# Designing a minibinder for limonene-1,2-epoxide hydrolase

The target is limonene-1,2-epoxide hydrolase from Vibrionaceae.

Target sequence: MIQASTPSQNDALERFISVYRSLHKDNLHSLDTVYSEDVVFEDPAHRIEGYGNLSRYFEAMYANVTDCRFDIHDHAVNGDVAFISWTMTLSHPKLDGGAQRAVQGCSRLVLKEGRVVMHRDYFDLGEMLYEALPVLGSAVRMIKKRLGQ

Starting binder sequence: NEAIEREFPLDDGDSPAYKAAAAELYDANVRVIDFLKASGDDNGDDFRRELGRLYRALQRAIERYYRELMA

Modelled complex:
């Protein structure tokens, strides 16, 4: 079922996309315009409740990476819910000698009163890490071989 | 241990939590590898149950490692 989005939800989505396209360690405060105070954020390894906690999480993450940027691709909106596909390009000194890595992902957003109240990122942690950590790649390959063949 | 240090770049300044997460991820991988090698062609219910347990432990170790990597 397709539900129409309101002008307020469309503006919130456009602001999310605009902020994330330019996001870097020196402009994290721009997220103040995107999220509600009671936002819930999730990714494969984190659940964070409240904008204060989310802001601290992004500050810590961007302090640890050398670079992190998002290329936003497609999006779809159905009522209060938006989906956005992206590629995250990041460098971390602990991953592959600090070389740039690209991770494909998708965000599910719930929009309310011009703000994001729920944000869940979907990407594959195992796939992201396995090329940088050879032992993990070996285990994954052996599981796939045993079960799929 | 030295095998962990070769697979995970560890520095004196890294937190104890990061080092512990790396060690647990390494151990979880080795347990999967060893179990699969020891199990031969087994595909019964006990095999599937144990592989599931080890895989969930591996997934938890991956998540913990990622949390410490980005902390």
């Amino acid at each position: 079922m397709i539900q129409a989005s309101t002008p307020s939800q469309n503006d919130a989505l456009e602001r999310f996309i605009s902020v994330y396209r330019s996001l870097h360690k020196d402009n994290l405060h721009s997220l103040d315009t995107v999220y509600s105070e009671d936002v819930v954020f999730e990714d494969p390894a984190h659940r964070i409740e409240g904008y204060g906690n989310l802001s601290r999480y992004f500050e810590a993450m961007y302090a640890n990476v050398t670079d992190c940027r998002f290329d936003i691709h497609d999006h779809a909106v159905n009522g209060d819910v938006a989906f956005i596909s992206w590629t995250m390009t990041l460098s971390h000194p602990k991953l592959d000698g600090g070389a740039q890595r690209a991770v494909q992902g998708c965000s599910r957003l719930v929009l309310k009163e011009g703000r994001v109240v729920m944000h869940r990122d979907y990407f594959d942690l195992g796939e992201m890490l396995y090329e940088a950590l050879p032992v993990l790649g070996s285990a994954v390959r052996m599981i796939k071989k045993r079960l799929g063949q | 241990n030295e095998a962990i240090e070769r697979e995970f770049p560890l520095d004196d300044g890294d937190s104890p939590a990061y080092k512990a997460a790396a060690a647990e991820l390494y151990d979880a991988n080795v347990r999967v590898i060893d179990f699969l090698k020891a199990s031969g062609d087994d595909n019964g219910d006990d095999f599937r149950r144990e592989l599931g347990r080890l895989y969930r432990a591996l997934q938890r170790a991956i998540e913990r490692y990622y949390r410490e990597l980005m902390a």

All structures and binding changes described here are computational predictions, not experimental observations.

## 1. G40T

Q: The starting binder is the baseline, the design to beat. Its G40 sits in a loop and hydrogen-bonds through its backbone to target R146. How does G40T change predicted affinity?

A: It probably leaves it unchanged. T40 only grazes R146, while binder D42 trades its backbone hydrogen bond to that arginine for a salt bridge, which may compensate. Binder E7 also loses its hydrogen bond to the backbone of target V135. The swap is not kept.

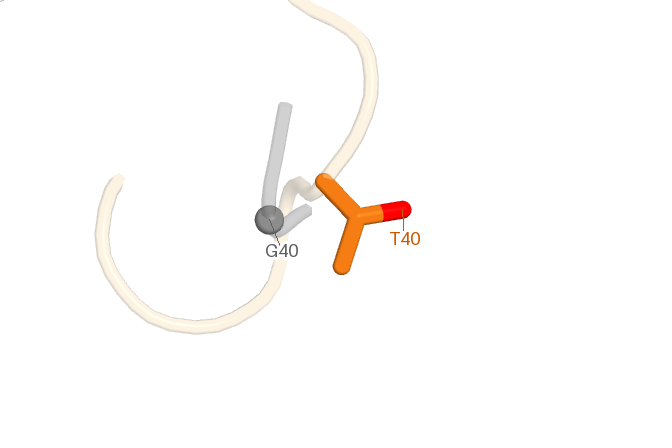
G40T, with no target residue near enough to draw; close-ups show old side chains in gray, new ones in orange and target residues in blue. Each close-up shows one of several predicted models, with close polar atoms joined by dashes; only those that persist from model to model count as bonds in the text.

## 2. L36P

Q: L36, in the binder's second helix, packs against target M142, I143 and R146. What is the predicted effect of L36P on binding?

A: Neutral. P36 loses I143 but retains M142 and R146, adding a backbone hydrogen bond to the latter. Proline usually disrupts helices, but may be tolerated this near the helix's end. The baseline stays.

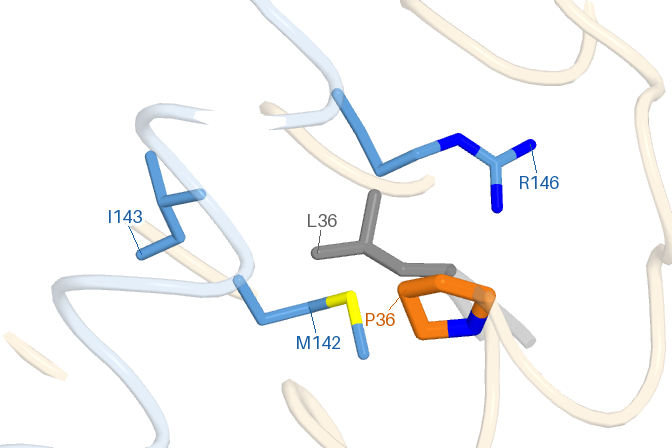
L36P beside target M142, I143 and R146.

## 3. Y66L and L69Q

Q: In the binder's third helix, Y66 lies against target A45, H46, F123, L125 and M128. L69 contacts target H92, K94 and L95, with a backbone hydrogen bond to H92. Where does the Y66L, L69Q mutant land relative to the baseline?

A: Far below it in predicted binding, and it is discarded. The model cannot place this binder reliably, so there are no new contacts to interpret. Shrinking an aromatic residue and making its neighbor polar plausibly undermines a largely hydrophobic anchor, though the blame cannot be divided.

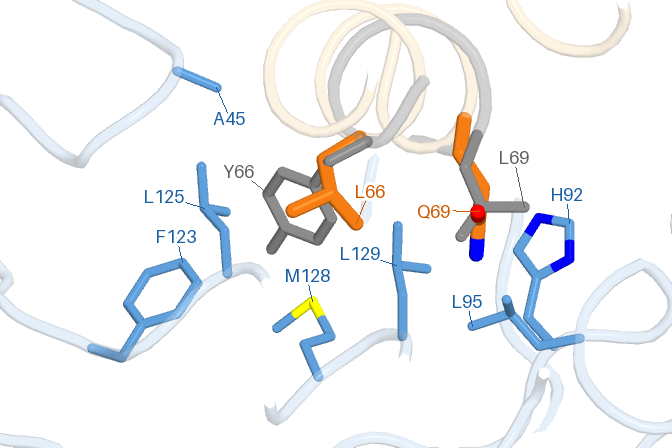
Y66L and L69Q with target A45, H92, L95, F123, L125, M128 and L129.

## 4. D42N and A57E

Q: Binder loop residue D42 makes a backbone hydrogen bond to target R146, while A57, in the third helix, has no lasting target contact. Are D42N and A57E together a predicted gain, loss or wash?

A: A wash. N42 makes the same bond, which needs no side-chain charge, and E57 also stays clear of the target. That probably explains the indifference. Neither swap is kept.

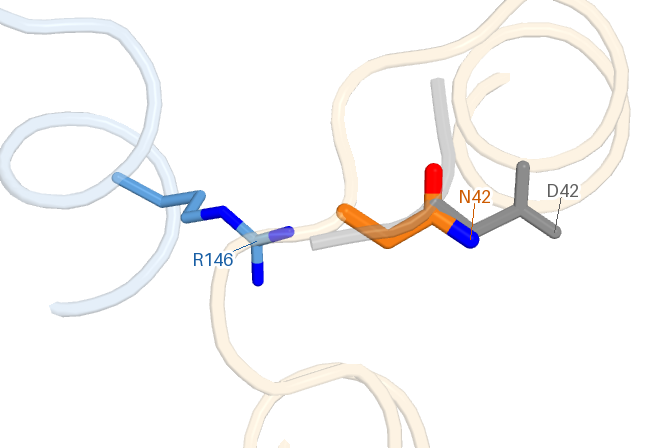
D42N next to target R146.

## 5. E63G

Q: E63, in the binder's third helix, only brushes target P44, A45 and L125. In the model, does E63G tighten or loosen the complex?

A: Neither; the modelled complex is about as tight as before. G63 remains in faint contact with A45 and L125. The glutamate apparently contributes little, and the baseline stands.

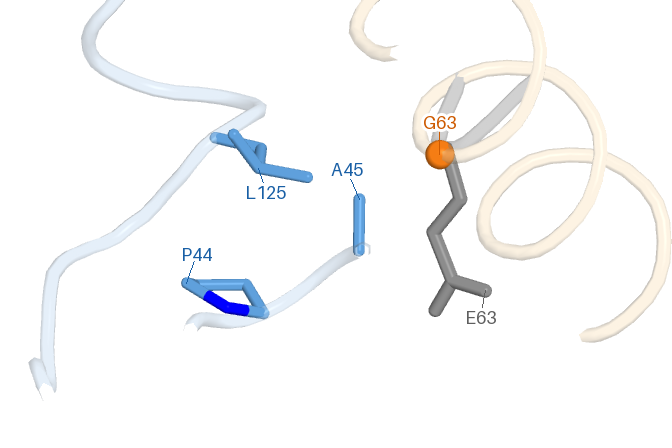
E63G near target P44, A45 and L125.

## 6. F8Y and E63I

Q: F8, in the binder's first helix, rests on target L133, and E63 skims target P44, A45 and L125. Does combining F8Y with E63I reduce predicted binding?

A: No, it holds. Y8 preserves the aromatic contact with L133 and I63 packs on A45, while binder E7 loses its hydrogen bond to target V135. The extra hydrophobic contact seems to bring no net benefit, and neither swap carries forward.

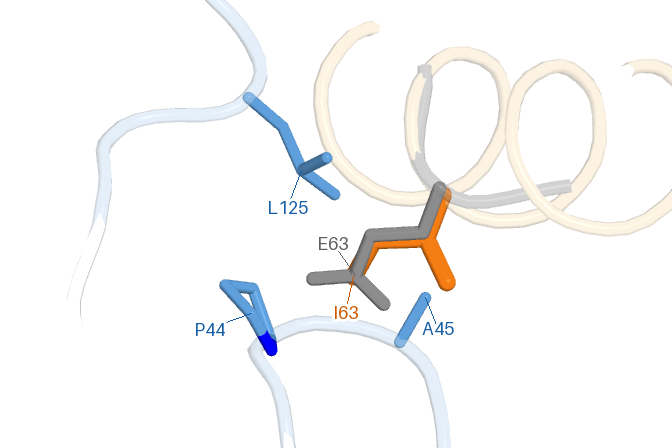
E63I near target P44, A45 and L125.

## 7. Y65F

Q: Y65, in the binder's third helix, packs against target L129 and L133. How does Y65F change predicted affinity?

A: It probably makes little difference. F65 keeps L129 but no longer packs on L133. Against leucine, the ring likely matters more than the hydroxyl. The baseline retains tyrosine.

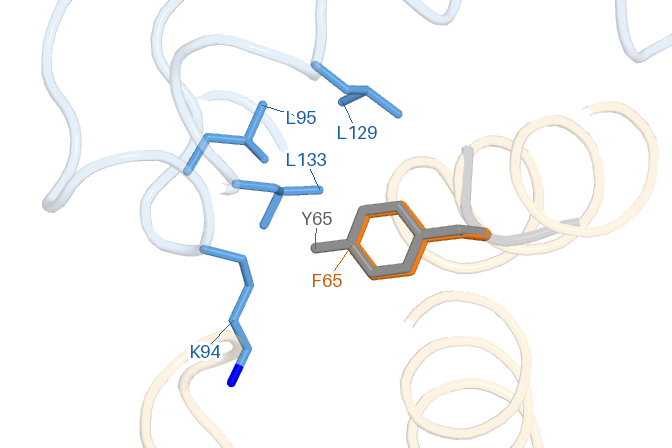
Y65F with target K94, L95, L129 and L133.

## 8. I33T

Q: I33, in the binder's second helix, touches target A139 and M142. What effect is I33T expected to have on binding?

A: Essentially none. T33 keeps both contacts, although binder E7's hydrogen bond to target V135 disappears. Threonine branches like isoleucine and retains a methyl group, which may be enough here. The swap is not adopted.

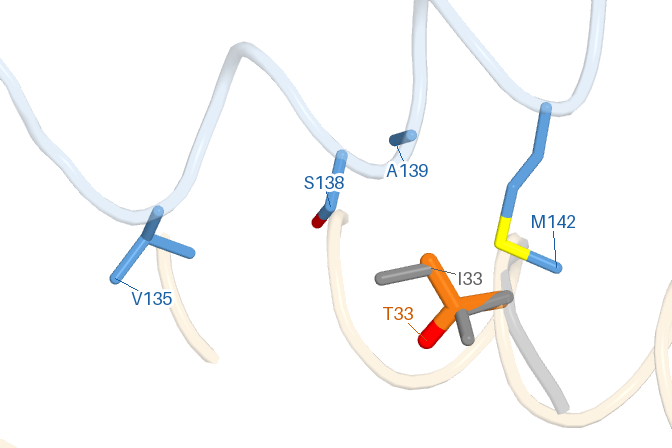
I33T with target V135, S138, A139 and M142.

## 9. I33G and L69T

Q: Binder I33 packs on target A139 and M142, while binder L69 meets target H92, K94 and L95. Where does the I33G, L69T mutant land against the baseline?

A: Below it in predicted binding, so both swaps are dropped. G33 hardly reaches M142, and T69 retains K94 and the backbone bond to H92 but loses L95. Binder L25 picks up target L136, while binder K37 and M70 lose packing contacts. Thinner hydrophobic packing is a likely cause, at either site or both.

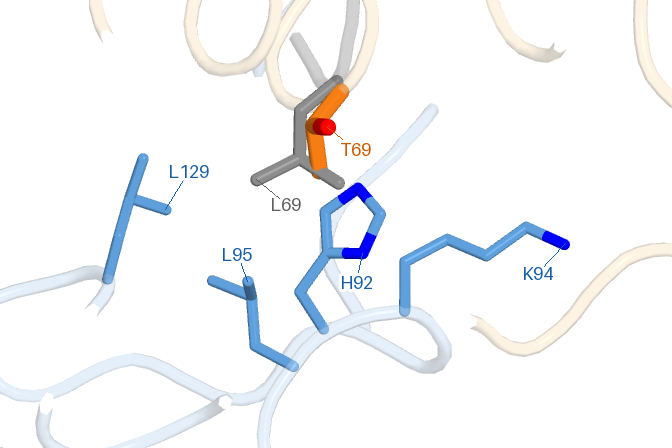
L69T with target H92, K94, L95 and L129.

## 10. L36S and M70Q

Q: Binder L36 lies on target M142, I143 and R146. M70, ending the third helix, packs on target M61, V65 and H92 and makes a backbone hydrogen bond to target N64. Are L36S and M70Q a predicted gain, loss or wash?

A: A loss, and the baseline stays. S36 hydrogen-bonds to R146 but gives up I143. Q70 keeps M61 and N64, exchanging V65 and H92 for target H46, and binder R67 loses its hydrogen bond to target A45. The new polar contacts probably fail to repay the lost packing, though neither swap is tested alone.

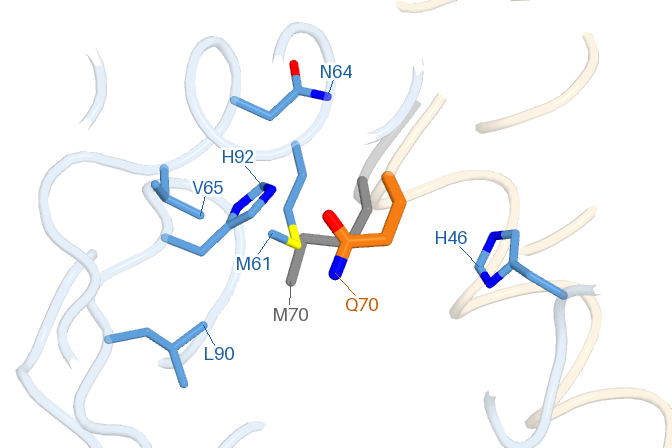
M70Q with target H46, M61, N64, V65, L90 and H92.

## 11. P9N and K37R

Q: P9, in the binder's first loop, hydrogen-bonds through its backbone to target K94. K37, in the second helix, packs on target M142. In the model, do P9N and K37R tighten or loosen the complex?

A: They tighten the modelled complex, and this mutant becomes the baseline. N9 keeps the backbone bond, R37 only brushes M142, and binder D11 loses its salt bridge to K94. These contacts do not explain the gain, and neither swap can be credited alone.

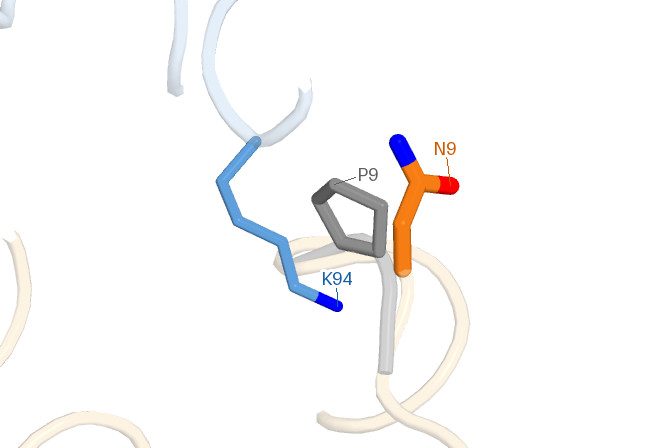
P9N beside target K94.

## 12. R37F

Q: The baseline's R37 makes only glancing contact with target M142. Does R37F reduce predicted binding?

A: Yes, it does, even though F37 packs on M142, so the contacts offer no explanation. This position may be exposed enough to suit a flexible, charged side chain better than an aromatic ring. Arginine stays.

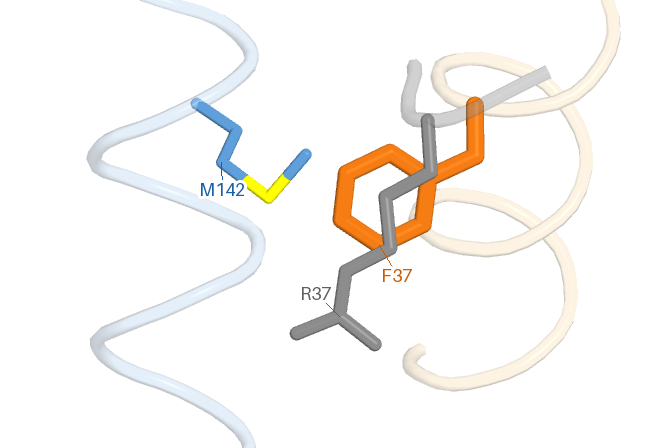
R37F beside target M142.

## 13. Y26R and D42W

Q: Y26, in the binder's second helix, packs on target V135, and binder D42 makes a backbone hydrogen bond to target R146. How do Y26R and D42W change predicted affinity?

A: They probably lower it sharply, and both are rejected. R26 has no steady target partner. W42 packs on R146 in place of the hydrogen bond, and binder G40 and F47 lose their hold on that arginine. New contacts from binder L25 and N29 do not make up the difference. Uncovering V135, disturbing the loop with a bulky ring, or both could be responsible.

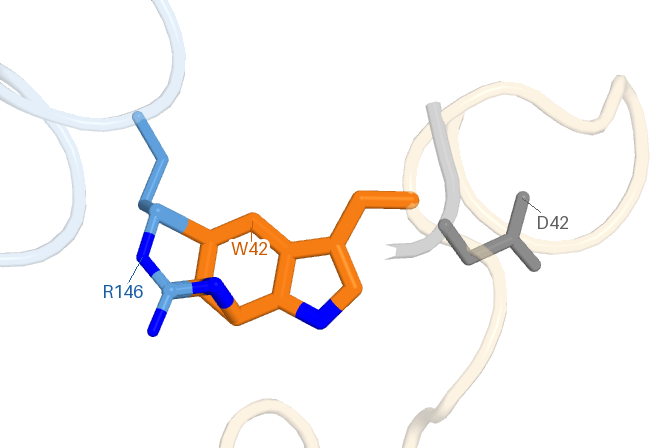
D42W next to target R146.

## 14. L51F

Q: L51, in the binder's third helix, contacts target L147. What is the predicted effect of L51F?

A: Neutral. F51 packs on target I143 instead, while binder V32 loses target A139 and binder L58 loses target L136. The larger ring seems to redistribute the packing without improving it, so leucine remains.

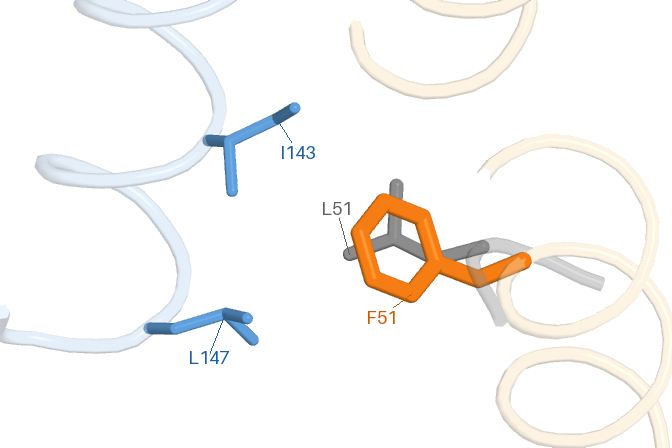
L51F with target I143 and L147.

## 15. N29S

Q: N29, in the binder's second helix, sits against target V135, L136 and A139. Where does the N29S mutant land relative to the baseline?

A: Far above it in predicted binding, and it becomes the new baseline. S29 packs only on V135, and binder L25 now reaches L136. Replacing a polar amide with a smaller group may let these hydrophobic surfaces fit more closely. The L25 contact is unlikely to be the whole reason, since mutants 9 and 13 also have it.

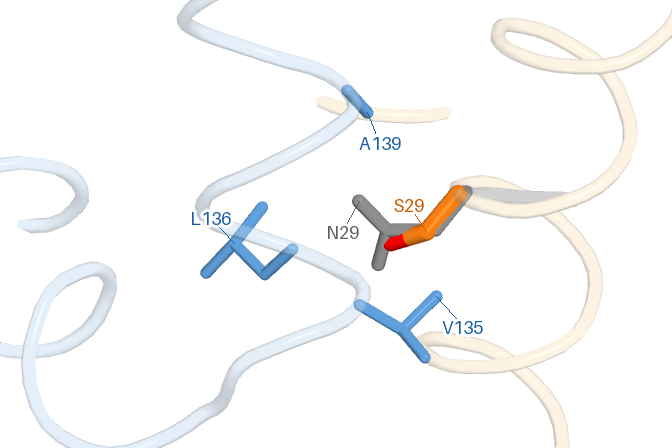
N29S with target V135, L136 and A139.

## 16. L58E

Q: L58, in the binder's third helix, packs against target L136. Is L58E a predicted gain, loss or wash?

A: A large loss. E58 still touches L136, but binder Y65 loses target L133. Pressing a carboxylate against a hydrophobic surface probably costs it the surrounding water with no opposite charge in return. The baseline keeps leucine.

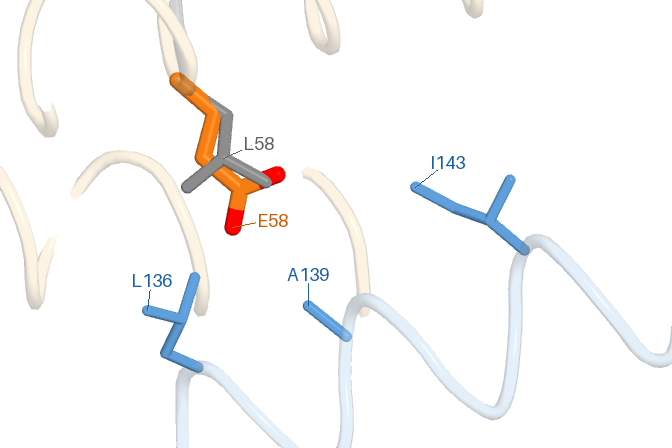
L58E with target L136, A139 and I143.

## 17. N9G

Q: Binder N9 hydrogen-bonds to target K94 through its backbone. In the model, does N9G tighten or loosen the complex?

A: Neither; modelled binding is much the same. G9 makes the same bond, as proline did earlier, suggesting that the asparagine side chain is dispensable. The baseline is unchanged.

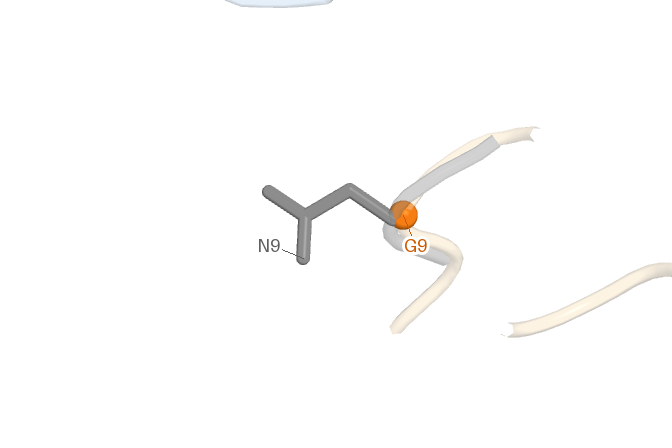
N9G, with no target residue near enough to draw.

## 18. Y65N and A71L

Q: Binder Y65 rests on target L129 and L133, and the binder's terminal A71 makes a backbone hydrogen bond to target N64. Do Y65N and A71L reduce predicted binding?

A: Yes, greatly, and neither is kept. N65 scarcely touches L129. L71 loses the hydrogen bond and only skims target H46, Y57, A60 and N64, while binder M70 loses target H92. Removing the ring at 65 is a plausible cause, given that phenylalanine is tolerated, but the disturbed terminus could also contribute.

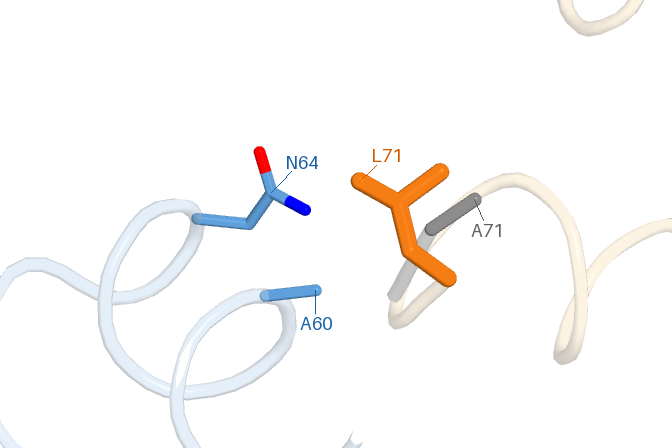
A71L near target A60 and N64.

## What the target wants from a binder

The best design is mutant 15, which carries P9N, K37R and N29S and is predicted to bind far better than the starting binder.

Final binder sequence: NEAIEREFNLDDGDSPAYKAAAAELYDASVRVIDFLRASGDDNGDDFRRELGRLYRALQRAIERYYRELMA

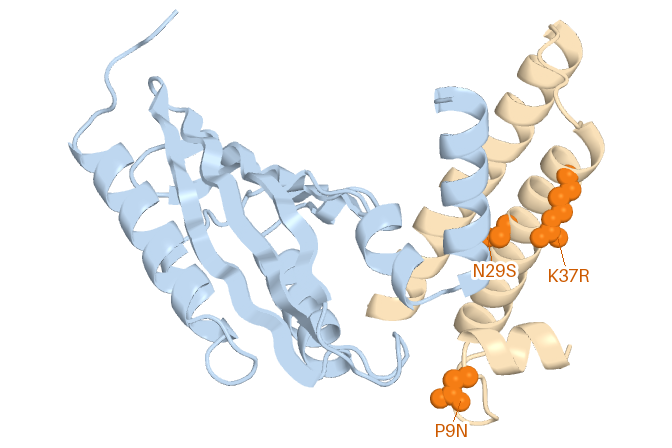
The final complex, with the target pale blue, the binder pale orange and side chains that differ from the start as orange spheres.

The predictions favor hydrophobic cover over the target's surface from L133 to L147, supplied by binder F8, L25, Y26, V32, I33, L36, F47, L51, Y55, L58 and I62. The best-supported preferences here are a small serine at binder position 29 and leucine over glutamate at 58, both near target L136.

They also favor large aromatic or hydrophobic side chains at the end of the binder's third helix. Binder Y65 covers target L129 and L133, Y66 fits among target A45, H46, F123, L125 and M128, and L69 and M70 meet the region around target H92. The evidence for these needs comes mostly from paired swaps, so individual contributions remain uncertain.

The modelled hydrogen bonds rely largely on the binder's backbone: position 9 to target K94, 40 and 42 to target R146, and 70 and 71 to target N64. Binder D14 adds a salt bridge to K94. Positions 9 and 63 tolerate varied side chains, while 37 does better with arginine than phenylalanine.

The predictions argue against burying charge by target L136, trading the large anchoring residues for small or polar ones, and adding bulk merely to make another contact.